Researcher: The surface this nanobody covers is a patch of loops and neighbouring helices on a GntR family transcriptional regulator from Burkholderia.

The target sequence is: MQSLSFRTSHGSLSSATRSPSQWRPDFARIRGHVANAIADQIEEAIRSGLFKPGDKLPTQQAIADSLGFHLNTIYAAFKELARRGLTRAFARRGTFVLDVETV

The starting nanobody is: QVQLQESGGGLVQPGGSLRLSCAASGSISSIRMNGWYRQAPGKQREQVATIFESGRTTYADSVKGRFTISRDNAKNTVYLQMNSLKPEDTAVYYCNAFILLRSGEFYFSWGQGTQVTVSS

Predicted starting complex, target first:
Amino acid sequence: MQSLSFRTSHGSLSSATRSPSQWRPDFARIRGHVANAIADQIEEAIRSGLFKPGDKLPTQQAIADSLGFHLNTIYAAFKELARRGLTRAFARRGTFVLDVETV
Amino acid sequence: QVQLQESGGGLVQPGGSLRLSCAASGSISSIRMNGWYRQAPGKQREQVATIFESGRTTYADSVKGRFTISRDNAKNTVYLQMNSLKPEDTAVYYCNAFILLRSGEFYFSWGQGTQVTVSS
Repeated sequence: MQSLSFRTSHGSLSSATRSPSQWRPDFARIRGHVANAIADQIEEAIRSGLFKPGDKLPTQQAIADSLGFHLNTIYAAFKELARRGLTRAFARRGTFVLDVETV
Repeated sequence: QVQLQESGGGLVQPGGSLRLSCAASGSISSIRMNGWYRQAPGKQREQVATIFESGRTTYADSVKGRFTISRDNAKNTVYLQMNSLKPEDTAVYYCNAFILLRSGEFYFSWGQGTQVTVSS
């Protein structure tokens, strides 16, 4: 229900919090199996409407840099998202959000 | 899979010292990275110190020269020596670890936190 635009309503529209590609995982909420924890936060963002079908995710390198993790850890998270049917990778174009199915 | 337990927090006067400990237990093959973070009321959790498997360390600017992170690999325990404490250091201190499990999977764990209060 709450829109991200209400978090810092003044001037923050041009900041890193609005674009899907500028979204980053919350490090303080990383716990448990790391690939799953990262995938879970991206799924949460998809289901909450922050990422819409057709949106491009942040690059794996950008997420790795943000968390301080090795790139292959982020790759494992992206593979898990694809396994869940939430995203699809396109060579040289990036990873894009698919329509979310409900049970 | 892996539990972290902090200890050593408490109430101390400005200029005092405390030593925090964080013991890891569970299905651990290796600990690739340990960190100490802190969170004051109404603020975001912030990095204080990190130690990598190589022994390399990093510190927040606000604690450089006052705090020292160290590790005892035999005990899977990381420490934070905090000297010259200031009221601004008052926070809940959390340890964390980036762990290679015996299963071969990577695991990230946080402790439950220990309160440090610096006041006269």

Numbering is sequential along each chain, with no antibody scheme. How do the two meet?

Modeller: All structures and binding changes here are computational predictions rather than observations. The binder's CDR3 runs along the target loop around G32 and H33, with backbone hydrogen bonds from binder F106 to target V34 and from binder F108 to target G32. In the framework, Y37 leans on target F27, while W110 rests against target F27, A28 and R31 and hydrogen-bonds to the backbone of I30. This design is our first reference.

Researcher: Take R56S/F106Y. Binder R56, in CDR2, has no lasting contact, and F106 lies against target V34. Does this raise, lower or preserve binding?

Modeller: It lowers predicted binding, so the reference stays. No reliable bound arrangement emerges, and the two edits cannot be judged separately.

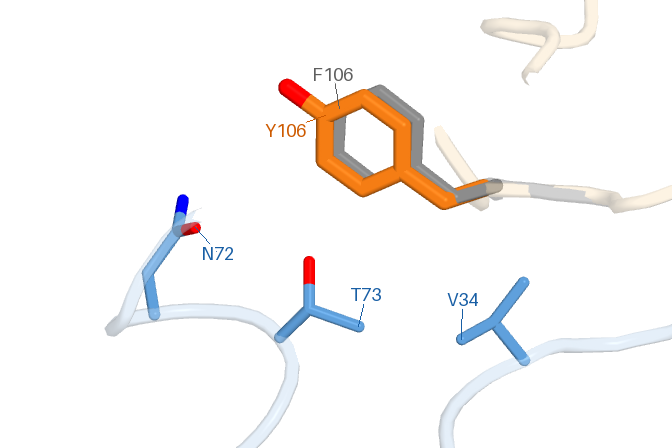
F106Y near target V34, N72 and T73, with the old side chain gray, the new one orange and target residues blue. In every panel, a dashed line is a polar contact in that particular model; only those that persist from model to model count as bonds in the text.

Researcher: N96V/L101R/Y107N is all in CDR3. N96 grazes target F27, L101 grazes target H33, and Y107 covers target G32 and H33. Is affinity enhanced?

Modeller: No, predicted affinity is diminished. The binder's placement is uncertain, though a small asparagine probably covers the target loop less well than a ring.

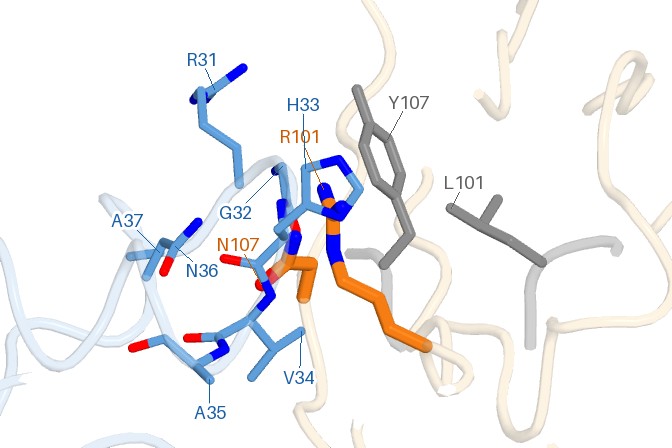
Y107N and L101R, laid onto the reference pose, near target G32, H33 and V34.

Researcher: In R32E/S54D/F98L, binder R32 in CDR1 and S54 in CDR2 make no steady contact, while F98 in CDR3 touches target V34. Is the interaction likely to be reinforced?

Modeller: Yes, greatly reinforced in the prediction, and this becomes the reference. The binder shifts: L98 meets target F69, binder M33 settles against target F27 and F69, and binder E105 stops resting on target H33. The smaller leucine may allow a closer hydrophobic fit. The new acidic residues make no steady contact, but they change the overall charge, so no single edit gets the credit.

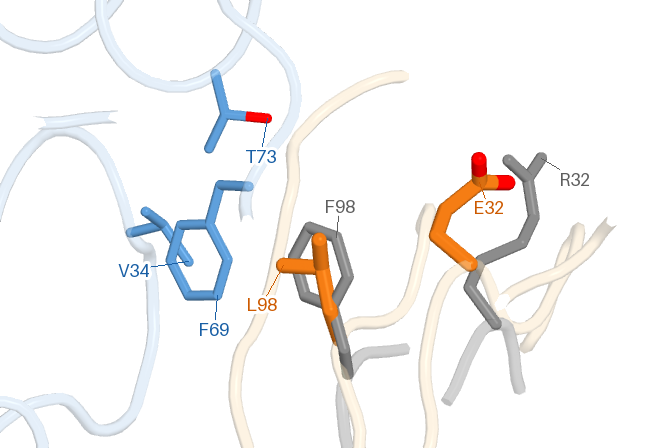
F98L and R32E, with target V34, F69 and T73.

Researcher: Next is F52W/F106D/Y107T. F52, in CDR2, brushes target G68, F106 now lies on target V34 and T73, and Y107 covers target G32 and H33. What is the consequence for binding?

Modeller: Sharply reduced binding is predicted, with no dependable pose. Two CDR3 rings disappear, and an aspartate probably sits poorly against a valine.

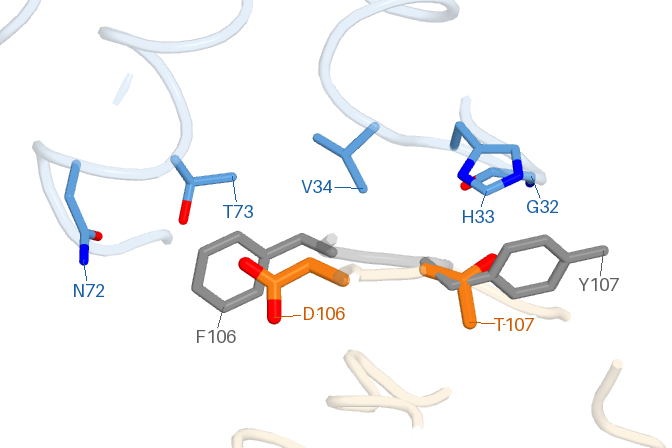
F106D and Y107T, laid onto the reference pose, beside target G32, H33, V34 and T73.

Researcher: With L101S/F108L, L101 only skims target H33, while F108 nestles among target F27, I30 and F69. Is affinity gained or lost?

Modeller: Much of the predicted affinity is lost. S101 has no lasting contact. L108 keeps target F27, I30 and the backbone bond, but the pose shifts and both it and binder M33 lose target F69. New contacts from binder E105 to target H33 and binder F106 to target H70 do not compensate. Leucine seems too small to span this hydrophobic cluster.

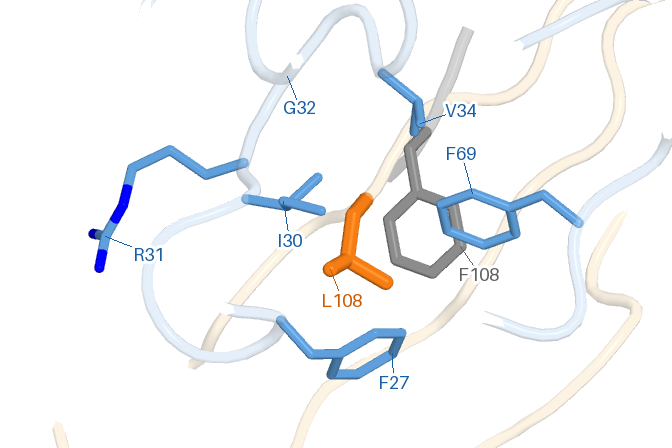
F108L among target F27, I30, G32 and F69.

Researcher: F106Y/Y107W changes the ring on target V34 and T73 and the ring on target G32 and H33. Does it make a better or a worse binder?

Modeller: A better binder by prediction, and the new reference. Both positions keep their contacts, and Y106 adds a hydrogen bond to target N72. Its hydroxyl and the broader face of tryptophan may both help. F106Y also appeared in the first design, so that loss may reflect R56S or the different background.

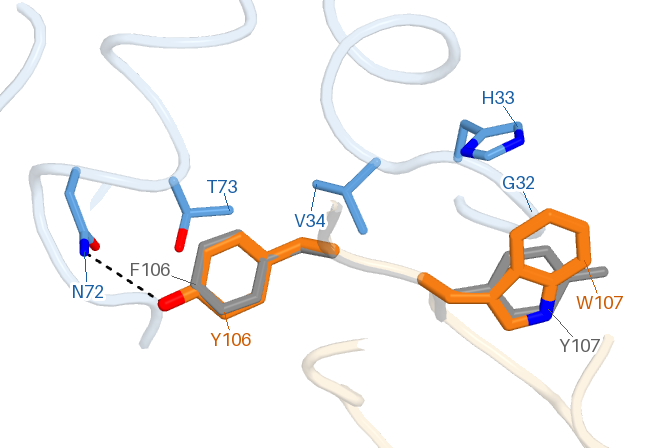
F106Y and Y107W against target G32, H33, V34, N72 and T73.

Researcher: Consider E53V/N96D/E105N. E53, in CDR2, has no stable contact, N96 grazes target F27, and E105 hydrogen-bonds to target H33 in this reference. Which way does binding move?

Modeller: The prediction lowers it greatly and gives no trustworthy pose. Asparagine may be too short to reach the histidine, and aspartate puts a charge beside a hydrophobic ring, but neither is isolated.

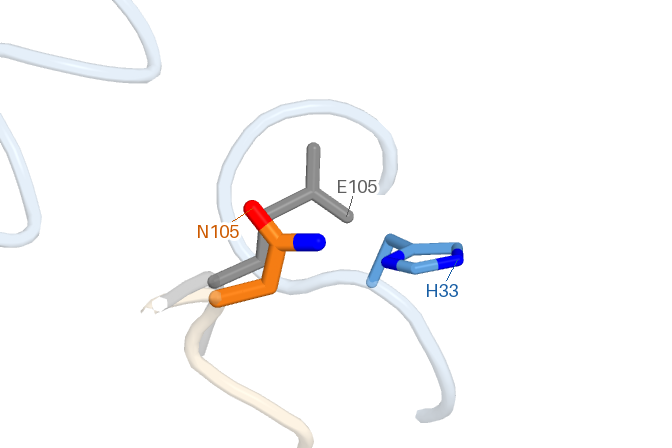
E105N, laid onto the reference pose, beside target H33.

Researcher: In E53Q/L98I/Y106N, E53 again lacks a steady partner, L98 touches target F69, and Y106 engages target V34, N72 and T73. Does it show enhanced affinity?

Modeller: No, computed affinity is greatly diminished, and the binder cannot be placed reliably. Asparagine can hydrogen-bond, but it lacks tyrosine's reach and flat surface. Isoleucine's branching near the backbone may also matter.

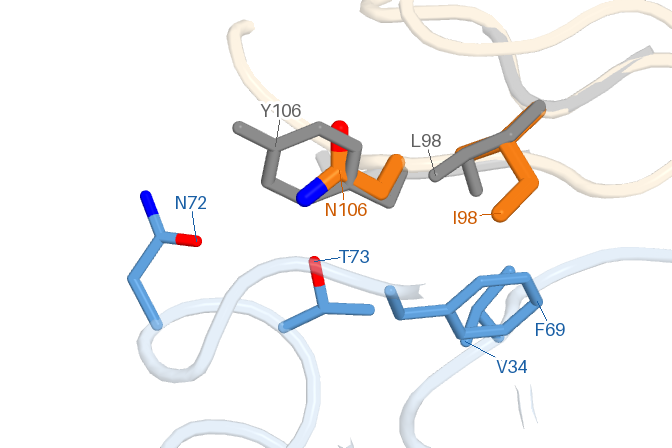
Y106N and L98I, laid onto the reference pose, near target V34, F69, N72 and T73.

Researcher: L98F/E105D alters the leucine on target F69 and the glutamate bonded to target H33. Is that likely to reinforce the interaction?

Modeller: No, the prediction is that it undermines it. F98 touches target V34, F69, H70 and T73, while binder Y106 trades target T73 for H70. D105 rests on target H33 without the hydrogen bond. Broader contact is no guarantee: the lost bond or crowding by the ring may outweigh it.

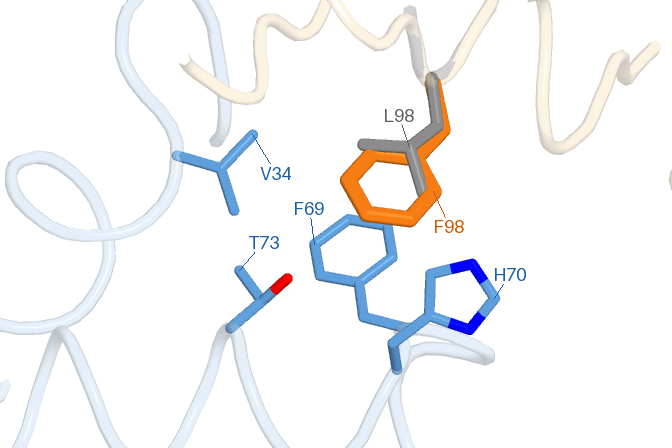
L98F, with the old binder laid onto the new pose, near target V34, F69, H70 and T73.

Researcher: L98I/F108T replaces two residues that meet target F69, with F108 also touching target F27 and I30. Summarise the effect.

Modeller: Greatly reduced binding is expected, without a credible pose. A small, polar threonine would probably leave the hydrophobic cluster unfilled.

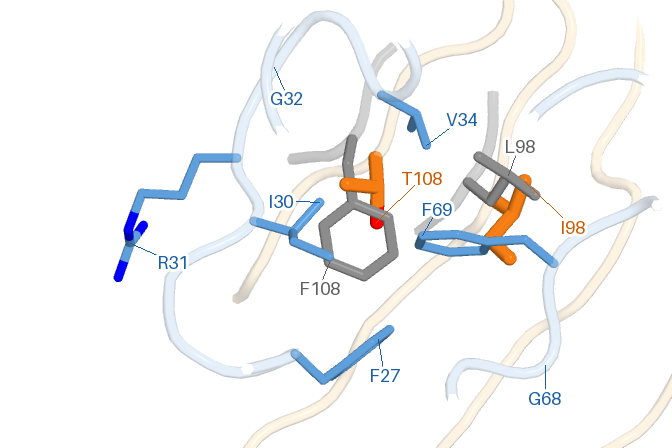
F108T and L98I near target F27, I30 and F69.

Researcher: What about L101F/F108G? L101 lightly touches target H33, and F108 sits among target F27, I30 and F69. Does it gain or lose affinity?

Modeller: It loses heavily in the prediction, and its position is unresolved. Glycine removes the side chain and loosens the backbone, which a ring added at 101 apparently cannot offset.

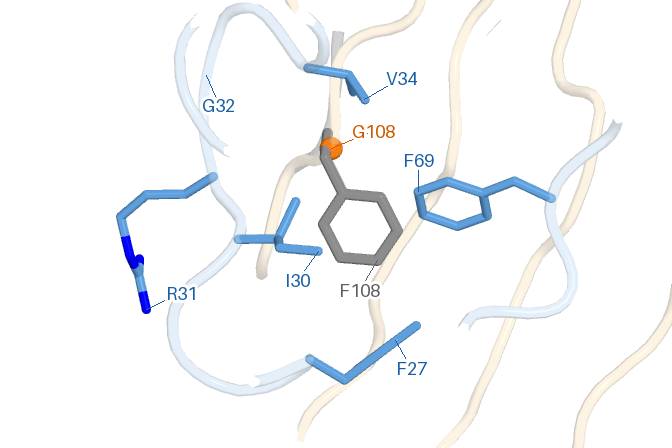
F108G, laid onto the reference pose, by target F27, I30, G32 and F69.

Researcher: Y106S/W107E changes the tyrosine on target V34, N72 and T73 and the tryptophan over target G32 and H33. Better or worse?

Modeller: A far worse predicted binder, with no settled pose. Serine keeps a hydroxyl but probably cannot carry it to target N72, and both aromatic surfaces are gone.

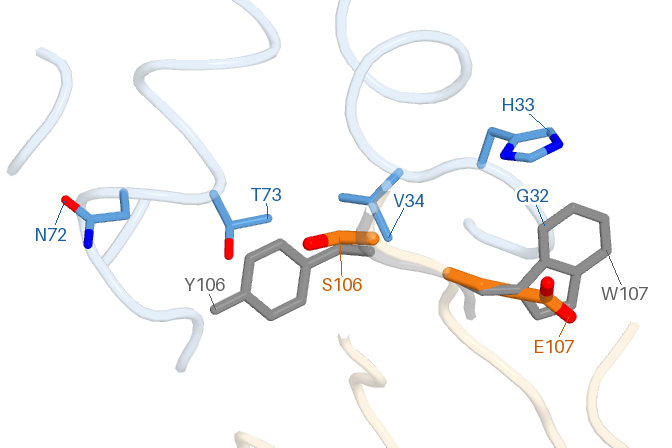
Y106S and W107E near target G32, H33, V34, N72 and T73.

Researcher: In L98Y/F108E, the old residues both contact target F69, and F108 also meets target F27 and I30. Is binding raised, lowered or preserved?

Modeller: Predicted binding is lowered severely, and no convincing complex forms. Burying glutamate among hydrophobic side chains is likely costly, and tyrosine may crowd position 98.

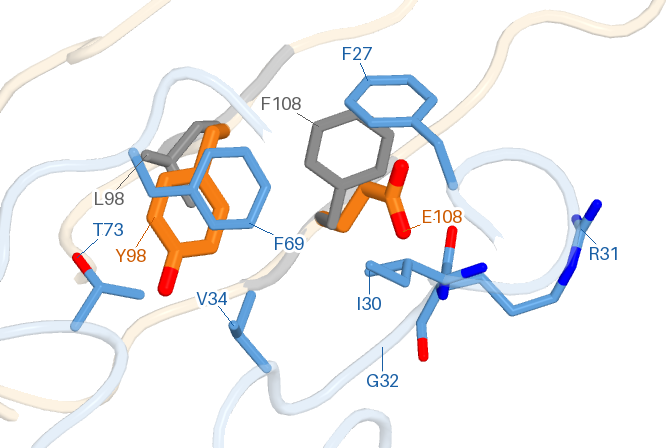
F108E and L98Y, laid onto the reference pose, near target F27, I30 and F69.

Researcher: W107L/F108I puts aliphatic side chains where rings touch target G32 and H33, and target F27, I30 and F69. Is affinity enhanced?

Modeller: No, it is much diminished in the model, with the pose left uncertain. Hydrophobicity alone seems insufficient, so ring size or flatness probably counts.

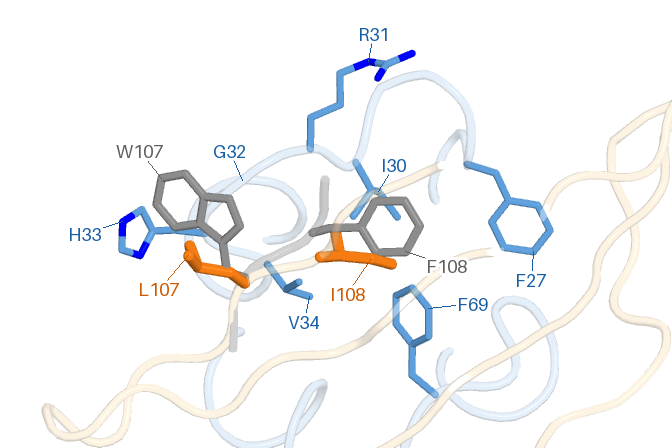
F108I and W107L near target F27, I30, G32, H33 and F69.

Researcher: For Y106F/F108V, Y106 bonds to target N72, and F108 bridges target F27, I30 and F69. Is the interaction reinforced?

Modeller: No, it is predicted to be strongly undermined. Both backbone bonds survive, but F106 lacks the bond to target N72. V108 keeps target F27 and I30 and picks up R31 and V34, yet misses F69. As with leucine, shorter reach is a plausible cause.

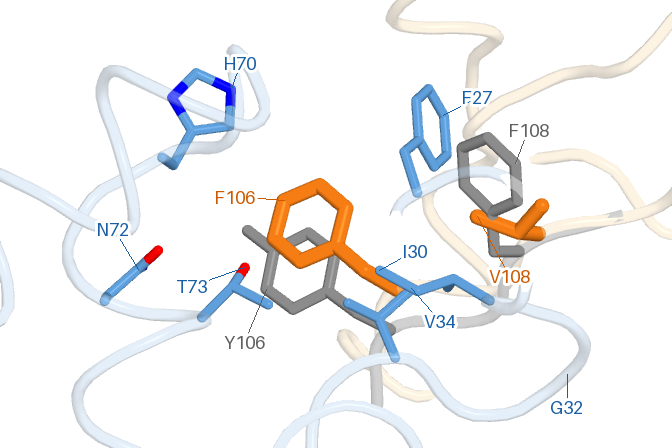
F108V and Y106F with target F27, I30, V34, N72 and T73.

Researcher: In E32Q/W107N, binder E32 just brushes target H70, and W107 covers target G32 and H33. What follows for binding?

Modeller: Much reduced binding is computed. Binder Q32 still brushes target H70, while N107 keeps target G32 but loses H33. Uncovering that histidine may explain it, though the lost negative charge could contribute.

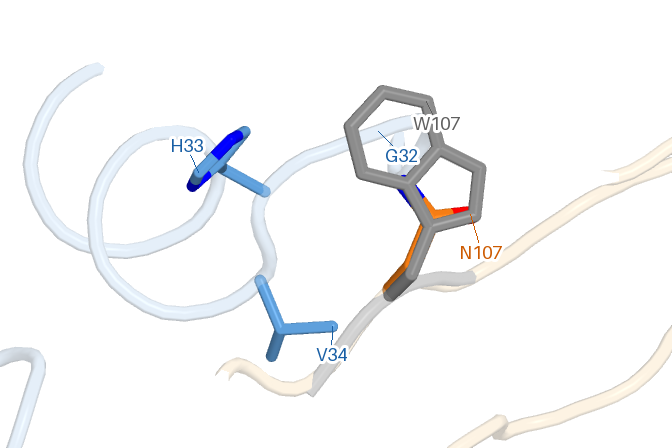
W107N, with the old binder laid onto the new pose, beside target G32, H33 and V34.

Researcher: Y106W/W107L replaces the residue on target V34, N72 and T73 and its neighbour on target G32 and H33. Is affinity gained or lost?

Modeller: A large loss is predicted. W106 keeps its backbone bond and target V34 and T73, and adds target H70, but makes no bond to N72. L107 reaches only target G32. Extra bulk at 106 apparently cannot replace what is lost.

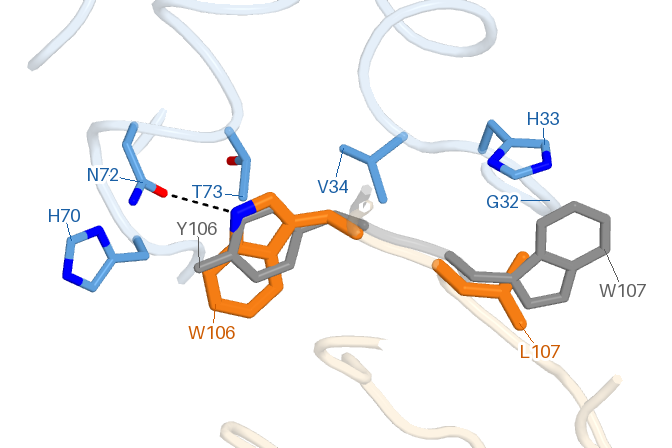
Y106W and W107L near target G32, H33, V34, H70 and N72.

Researcher: Which design comes out best overall?

Modeller: The one carrying R32E/S54D/F98L and F106Y/Y107W. It has a confidently modelled interface and is predicted to bind far better than the start.

Its sequence is: QVQLQESGGGLVQPGGSLRLSCAASGSISSIEMNGWYRQAPGKQREQVATIFEDGRTTYADSVKGRFTISRDNAKNTVYLQMNSLKPEDTAVYYCNALILLRSGEYWFSWGQGTQVTVSS

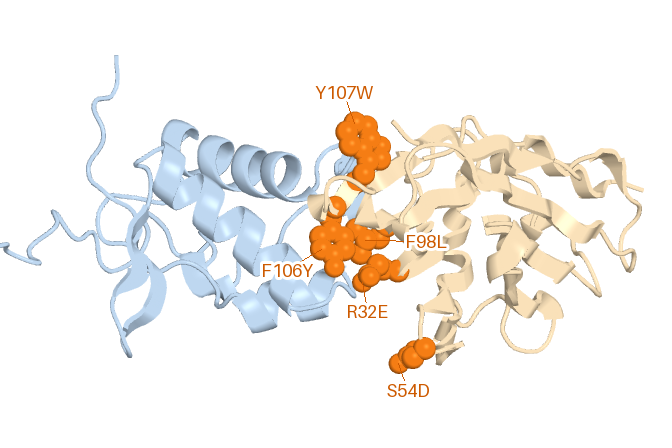
The final complex, with the target pale blue, the binder pale orange and side chains that differ from the start as orange spheres.

Researcher: What does this target want from a binder?

Modeller: The predictions favor a run of aromatic CDR3 residues, held by backbone bonds to target G32 and V34. At binder 108 they favor phenylalanine, spanning target F27, I30 and F69. At 107 they favor a broad ring, tryptophan in the best design, covering target G32 and H33. At 106 they favor tyrosine, which lies on target V34 and T73 and bonds to N72.

Around these, the favored binder has L98 and M33 against target F69, E105 bonded to target H33, and framework Y37 and W110 on target F27, though M33, Y37 and W110 are never varied. Acidic binder residues at 32 and 54 come along without a demonstrated role.

The predictions argue against small, aliphatic or charged replacements at 106 to 108, and more tentatively against a ring at 98 or a shorter side chain at 105. Since every design combines edits, these preferences are inferred from the overall pattern.